# Side-chain changes in a nanobody designed against an Acidobacteriota ferredoxin-type protein

The starting design was a 112-residue nanobody (VHH) directed at a 2Fe-2S ferredoxin-type domain-containing protein from Acidobacteriota.

Target sequence: MIEIEICGETHQVPENNELLRCFQFLSMENISLGDFCWNGDCANCQVWLETENSEKPALSCRTKVAEKMKIVRMAEEIRI

Starting nanobody: EVQLVESGGGLVQAGGSLRLSCVASGITISRRLIAWYRQPPGNERDWVATIDNKGPEYADSVKGRFTVSRDNAKNTLYLQMNSLEPEDTATYYCWDAAYDIWGQGTLVTVSS

The predicted pose of the binder on its target:
């Protein structure tokens, strides 16, 4: 288990997973039934990650979770 | 084979305008998260603008000056850059989030 911050709130999630899988761990029904492609062909799993100087877009279905990762904004489709 | 090819870079005076193109092959750019980044000389790549099925987003440093758009028929992403400043000097890259693939870049030089 590792710690990440999602929109200002701290969560413990399984390590060695894509971020969308970690969202699924946090909210199984909403993520499993959500309108996600899980392969990057759409942007419904888009998040915004905090960097040193800014924020950057990422696809949570294609992004490996990291310790102390900060998600500052998420697509509406991601309901946790 | 997935490929992104940027073009349209060049030398331009401050206050000028330039339009960059990113032509994609091996993927269809509609609905995907595709972005523009730039790398100023001697610095890291910085996010500039992105577009997806919900519309465009911009870094604060370029809001109001740059416009990202796409032409799905040509499988091409555009970056319209207006009111250019010397600090906009960089190599501009197109990036596909799903495959983590970059183009080779196109150099933009803005002179004072």

Nothing was measured in the laboratory; all structures and effects on binding were computed. Residues are numbered sequentially along each chain, without an antibody numbering scheme.

The nanobody lay across the target's strands and adjoining loops. In CDR1, Leu33 rested on target Gln46, Pro57, Ala58 and Leu59, while Arg32 formed a salt bridge with target Asp41. Framework Trp47 covered target Trp48 and Pro57. In CDR2, Asp52 touched target Ala43, Lys54 paired with target Glu77, and Glu57 lay against target Trp48 while pairing with target Arg73. In CDR3, Ala97 met target Leu59, and Ala98 sat against target Gly40 with its backbone hydrogen-bonded to target Arg62.

Each variant was made from, and compared with, the best design at that point, called the template.

## Leu33Asn and Ala98Gln

Once Leu33Asn and Ala98Gln were introduced, binding was expected to fall far below that of the template. The variant could not be placed reliably on the target. A polar amide may have suited the leucine's largely nonpolar site poorly, and glutamine may have crowded target Gly40, but the two effects could not be separated.

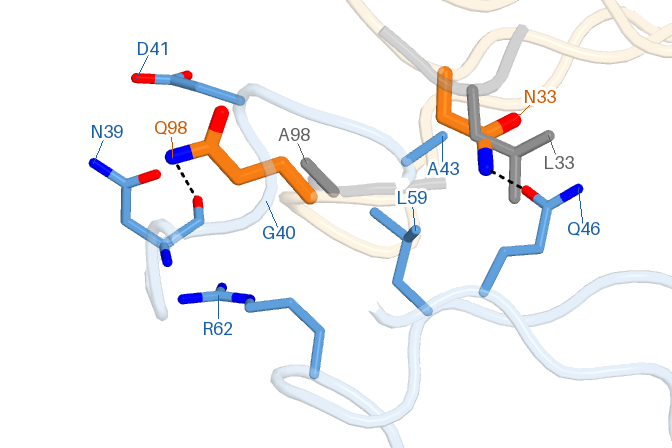
Leu33Asn and Ala98Gln near target Gly40, Gln46, Leu59 and Arg62, with old side chains in gray, new ones in orange and target residues in blue. Here and below, any dashes link polar atoms that lie close in one sampled model; the description keeps to bonds found in a majority of the models.

## Asn53Arg

The Asn53Arg variant looked like an improvement in the predictions and became the template. Asparagine had only grazed target Ala43 and Asn44, whereas the longer arginine hydrogen-bonded to that Asn44. Binder Lys54 gained a salt bridge with target Glu76, and binder Asp52 left target Ala43. Greater reach and a positive charge near an acidic loop plausibly both helped.

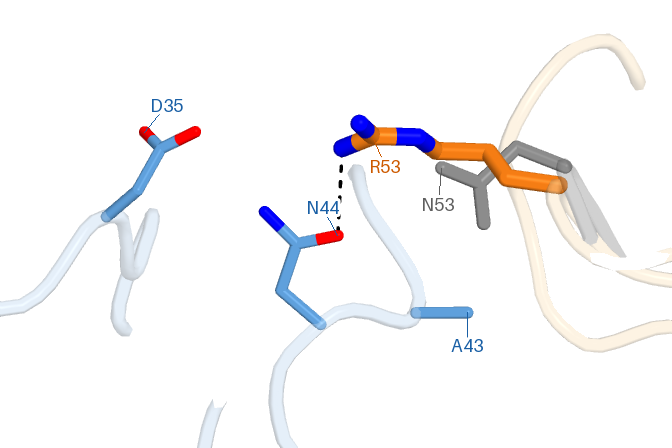
Asn53Arg beside target Asp35, Ala43 and Asn44.

## Ala98Gly

For Ala98Gly, the computed comparison with the template came out better, and the change was carried forward. Removing the methyl group ended the packing against target Gly40 but preserved the backbone hydrogen bond to target Arg62. Binder Arg32 now also lay against its salt-bridge partner, target Asp41. Glycine may have let the nanobody settle more comfortably against this loop.

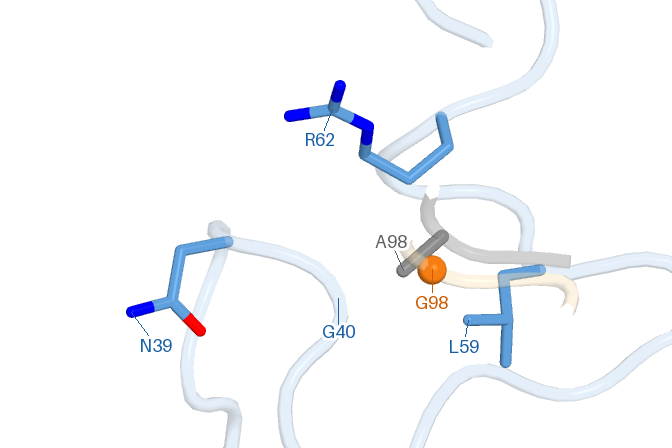
Ala98Gly with target Asn39, Gly40, Leu59 and Arg62.

## Asp52Asn

With Asp52Asn in place, binding was expected to stay about level with the template. Aspartate had made only glancing contact with target Gln46 and Trp48, and the neutral amide formed a hydrogen bond to that glutamine. Removing the charge and adding this bond brought no evident benefit, so Asp52 stayed.

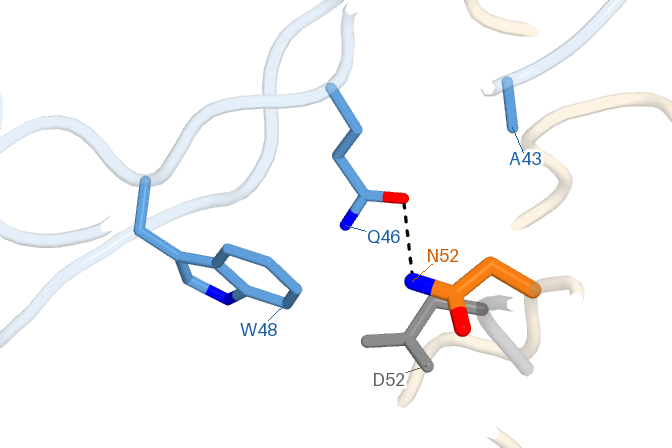
Asp52Asn near target Ala43, Gln46 and Trp48.

## Gly98Asn

As modelled, Gly98Asn looked like a large step backward. Glycine had offered only its backbone to target Arg62. Asparagine hydrogen-bonded to target Asp41 and Arg62 and to the backbone of target Asn39 and Gly40, also pressing against the latter. Binder Asp52 gained a hydrogen bond to target Gln46, but binder Arg32 lost its packing against target Asp41. The new bonds may not have repaid the cost of burying polar groups and disturbing that arginine.

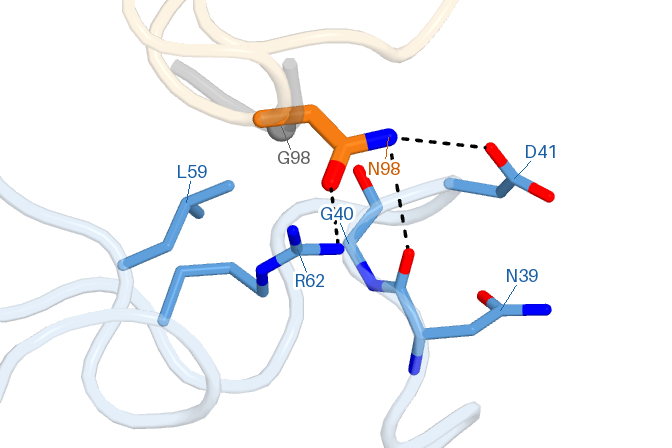
Gly98Asn among target Asn39, Gly40, Asp41 and Arg62.

## Leu33Phe and Arg53Gly

Leu33Phe with Arg53Gly was predicted to be far worse than the template. The phenylalanine reached target Ala43 but gave up target Ala58. Glycine made no stable contact, whereas Arg53 had by now engaged both Asn44 and Glu77 of the target. Binder Asp52 and Lys54 gained contacts, but binder Arg32 and Thr50 lost packing, and the backbone hydrogen bond between binder Arg31 and target Ala43 disappeared. The bulky ring, the missing arginine or both could have been responsible.

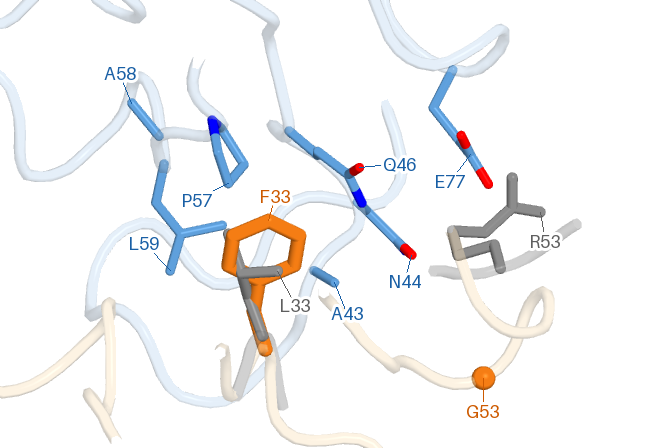
Leu33Phe and Arg53Gly with target Ala43, Asn44, Gln46, Pro57, Ala58, Leu59 and Glu77.

## Lys54Tyr

After the Lys54Tyr change, binding was expected to decrease relative to the template. Lysine had formed a salt bridge with target Glu76, and tyrosine merely lay against the same residue. A neutral ring was probably a poor substitute for a complementary charge on this acidic loop.

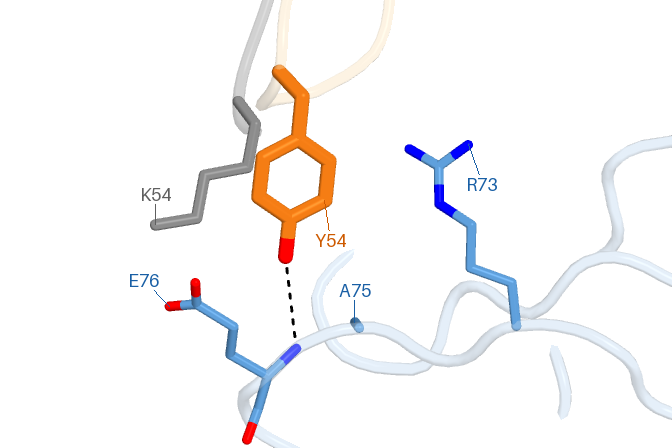
Lys54Tyr beside target Arg73, Ala75 and Glu76.

## Thr50Val

Thr50Val looked roughly neutral in the predictions and was not adopted here. Valine resembles threonine in shape, with a methyl group in place of the hydroxyl. It kept the contact with target Trp48 and added one with target Pro57, while binder Leu33 lost its contact with that proline. The gain and loss may have offset each other.

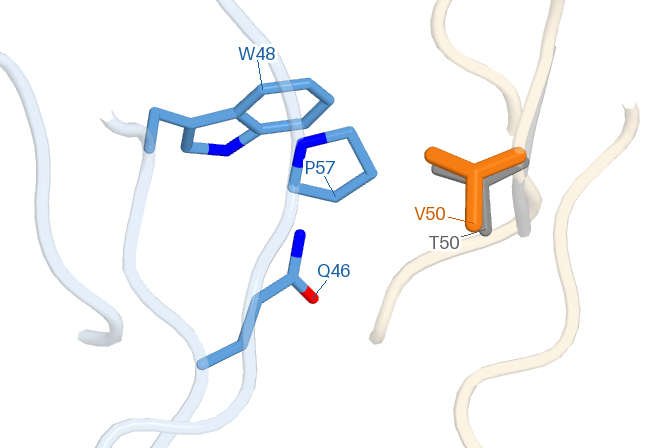
Thr50Val near target Gln46, Trp48 and Pro57.

## Thr50Val and Asp52Leu

Set against the template, Thr50Val with Asp52Leu was computed to be better, and both changes were kept. Valine stayed against target Trp48, and leucine packed against target Gln46 and Trp48, which aspartate had hardly reached. Binder Leu33 exchanged target Pro57 for target Ala43. Since Thr50Val alone had made little difference, the gain pointed to Leu52, at least alongside valine. A nonpolar side chain likely suited the tryptophan surface better than a carboxylate did.

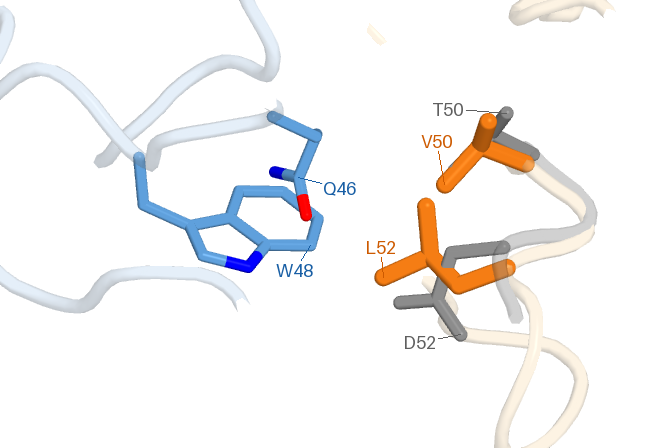
Thr50Val and Asp52Leu with target Gln46 and Trp48.

## Arg32Asn

Once Arg32Asn was made, binding was expected to drop sharply relative to the template. Asparagine still touched target Asp41 but, being neutral, could not form the salt bridge. Binder Tyr99 gained a hydrogen bond to that aspartate, and binder Leu33 lost target Ala58. Neutral contacts apparently could not replace the charge pair.

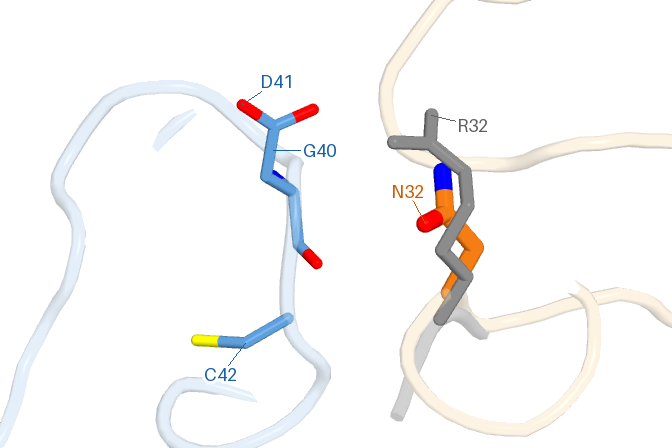
Arg32Asn beside target Gly40, Asp41 and Cys42.

## Arg32Leu

The modelled Arg32Leu variant looked like a major setback. Leucine lost the hold on target Asp41 and only brushed target Gly40. Binder Arg31 lost its backbone bond to target Ala43, and binder Leu33 traded target Ala43 and Ala58 for target Pro57. This spread of effects suggested that the arginine helped to position its CDR1 neighbors.

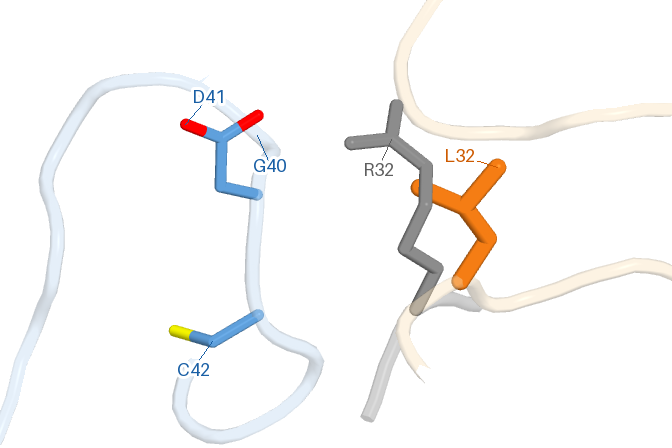
Arg32Leu near target Gly40, Asp41 and Cys42.

## Arg31Tyr and Arg32Tyr

For Arg31Tyr with Arg32Tyr, the prediction was far worse than for the template, and no dependable arrangement of the complex emerged. Arg31 had bonded to target Ala43 through its backbone, which tyrosine could in principle also do, while Arg32 had needed its charge to pair with target Asp41. The salt bridge was thus a plausible loss, although this variant isolated neither change.

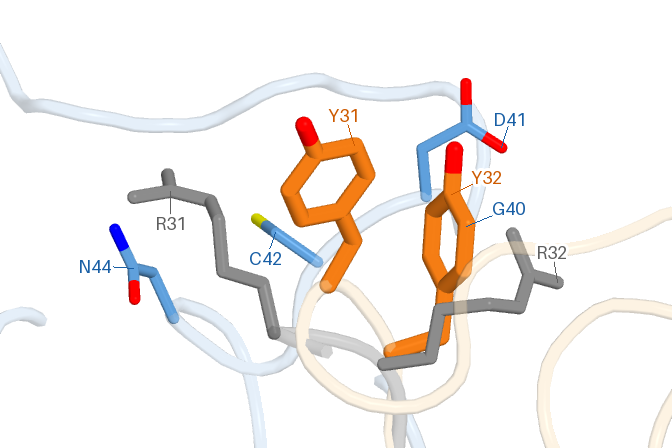
Arg31Tyr and Arg32Tyr laid onto the earlier design's pose, with target Gly40, Asp41, Cys42 and Asn44.

## Leu52Asn and Gly98Phe

With Leu52Asn and Gly98Phe combined, binding was expected to be much weaker than the template's. The nanobody's placement was too uncertain to assign contacts. The changes removed the leucine that had covered target Gln46 and Trp48 and put a large ring where glycine had approached target Arg62. Lost packing and crowding were both possible causes.

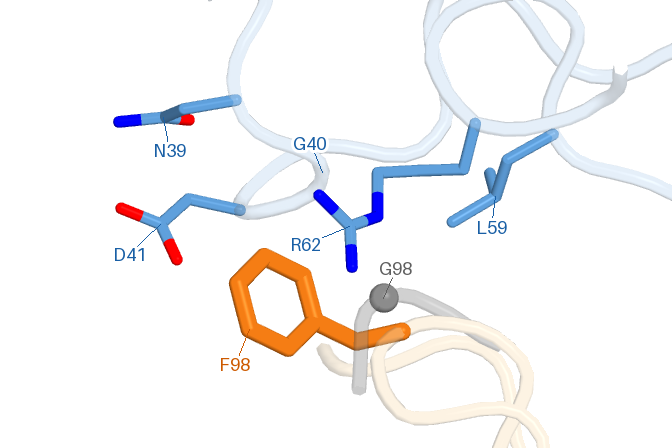
Gly98Phe with target Asn39, Gly40, Asp41, Leu59 and Arg62.

## Gly98Gln

Gly98Gln looked like a step backward in the predictions. Glutamine preserved the backbone bond to target Arg62, lay against target Asn39 and Gly40, and hydrogen-bonded to the target's Asn39 backbone and Asp41. However, binder Arg32 and Leu33 lost their packing against target Asp41 and Ala43, respectively. Filling this space seemed to come at the expense of CDR1.

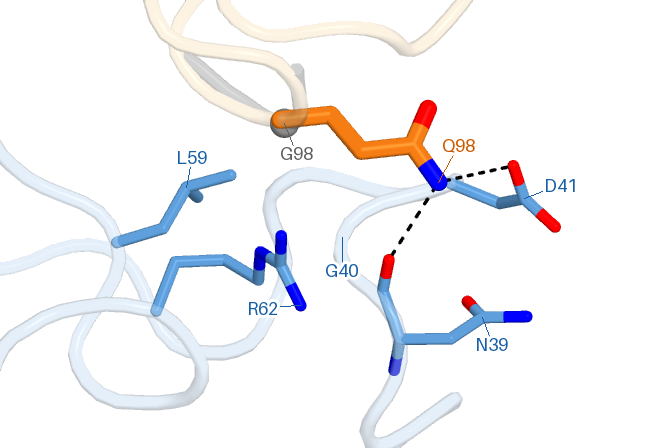
Gly98Gln among target Asn39, Gly40, Asp41 and Arg62.

## Gly98Asn in the Val50 and Leu52 background

Repeated on the template carrying Val50 and Leu52, Gly98Asn was computed to be worse. In place of glycine's lone backbone bond, asparagine again bonded to target Asn39, Gly40, Asp41 and Arg62. Binder Arg32 and Leu33 lost the same packing as with glutamine, supporting the inference that a side chain here interfered with the seating of CDR1.

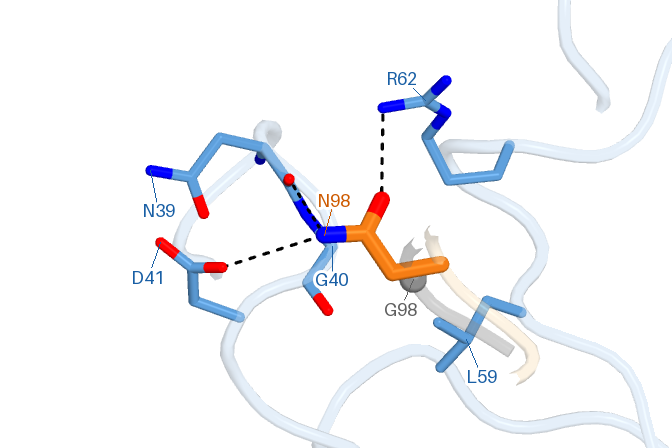
Gly98Asn beside target Asn39, Gly40, Asp41, Leu59 and Arg62.

## Val50Ile and Leu52Arg

Once Val50Ile and Leu52Arg were introduced, binding was expected to decline from the template's level. Isoleucine kept valine's contact with target Trp48. Arginine hydrogen-bonded to target Gln46 and the target's Ala43 backbone and paired with target Glu77, but lacked leucine's contact with the tryptophan. Binder Glu57 also left that ring, and binder Leu33 left target Ala58. Reduced nonpolar packing may have outweighed the polar gains, though neither change was tested alone.

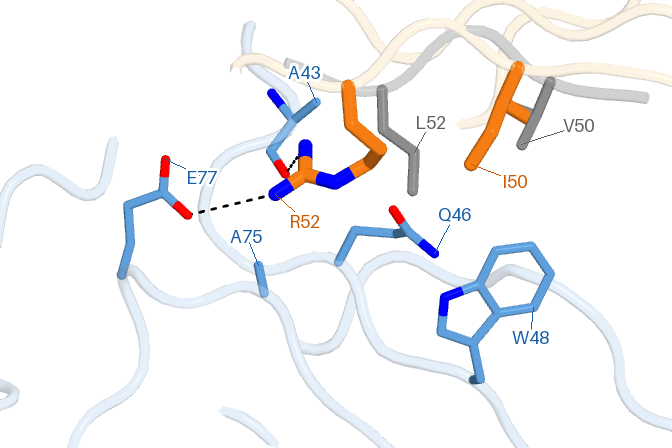
Val50Ile and Leu52Arg near target Ala43, Gln46, Trp48 and Glu77.

## Ala97Glu

As modelled, Ala97Glu looked like a severe loss, and the variant found no reliable position on the target. Alanine had rested its methyl group on target Leu59. A longer, charged side chain would probably have been costly to bury against that hydrophobic residue.

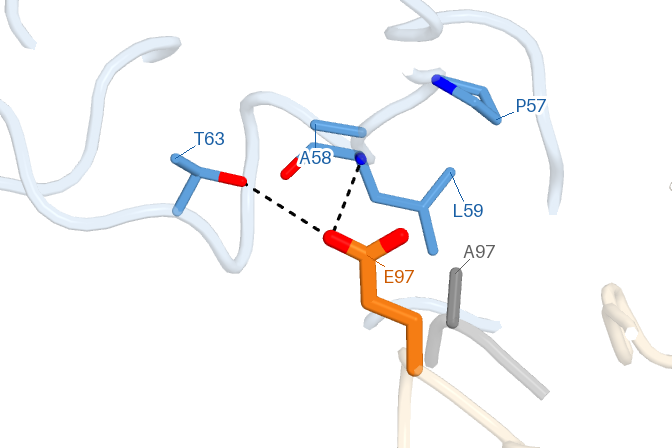
Ala97Glu with target Pro57, Ala58, Leu59 and Thr63.

## Arg32Tyr

Arg32Tyr alone was predicted to be far worse than the template. Tyrosine lost the interactions with target Asp41 and only skimmed target Cys42. Binder Arg31 lost its backbone bond to target Ala43, and binder Leu33 came away from target Ala43 and Ala58. Polar, aliphatic and aromatic replacements had all fared poorly, consistent with a need for arginine's charge and reach.

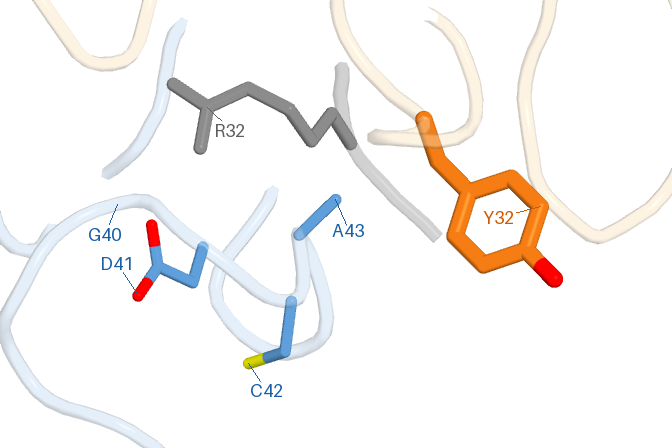
Arg32Tyr beside target Gly40, Asp41, Cys42 and Ala43.

## Ala97Phe

With Ala97Phe, binding was expected to decrease greatly relative to the template. The ring extended alanine's contact with target Leu59 to target Pro57 and Ala58. Meanwhile, binder Arg31 and Leu33 both lost target Ala43, and binder Arg32 no longer packed against target Asp41. Together with the glutamate result, this suggested that the position had little room for a larger side chain.

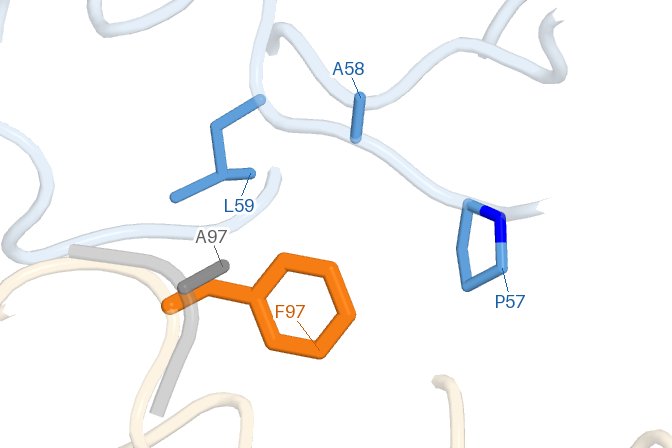
Ala97Phe near target Pro57, Ala58 and Leu59.

## The final design

The best design carried Thr50Val, Asp52Leu, Asn53Arg and Ala98Gly. It was predicted to be far better than the starting nanobody, and its interface was modelled with confidence.

Final nanobody: EVQLVESGGGLVQAGGSLRLSCVASGITISRRLIAWYRQPPGNERDWVAVILRKGPEYADSVKGRFTVSRDNAKNTLYLQMNSLEPEDTATYYCWDAGYDIWGQGTLVTVSS

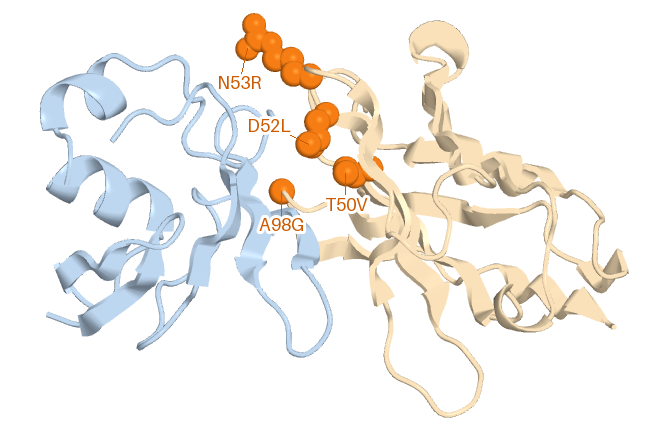
The whole final complex, with the target in pale blue, the binder in pale orange and side chains that differ from the start as orange spheres.

## What the predictions favored against this target

At the target's Asp41 loop, the predictions favored a close fit of CDR1, with binder Arg32 supplying the salt bridge, the Arg31 backbone bonding to target Ala43, and Leu33 extending onto the strands. Small CDR3 residues appeared to permit that fit: alanine at 97 against target Leu59, and glycine at 98 with its backbone bonded to target Arg62.

Around target Trp48, the favored surface was mostly nonpolar, formed by binder Trp47, Leu52 and Val50, although valine alone had been no better than threonine. Complementary charges bordered it, with binder Arg53 facing target Glu77 and binder Glu57 facing target Arg73. Lysine was preferred to tyrosine at binder position 54, although its salt bridge was absent from the final interface. Binder Trp47 and Glu57 were never varied, and Arg31 and Leu33 never alone, so their side-chain requirements remained open.

The predictions argued against replacing binder Arg32, placing bulk or a negative charge at 97, and enlarging 98. Several such variants added local contacts while loosening CDR1, and they were predicted to bind less well than their templates.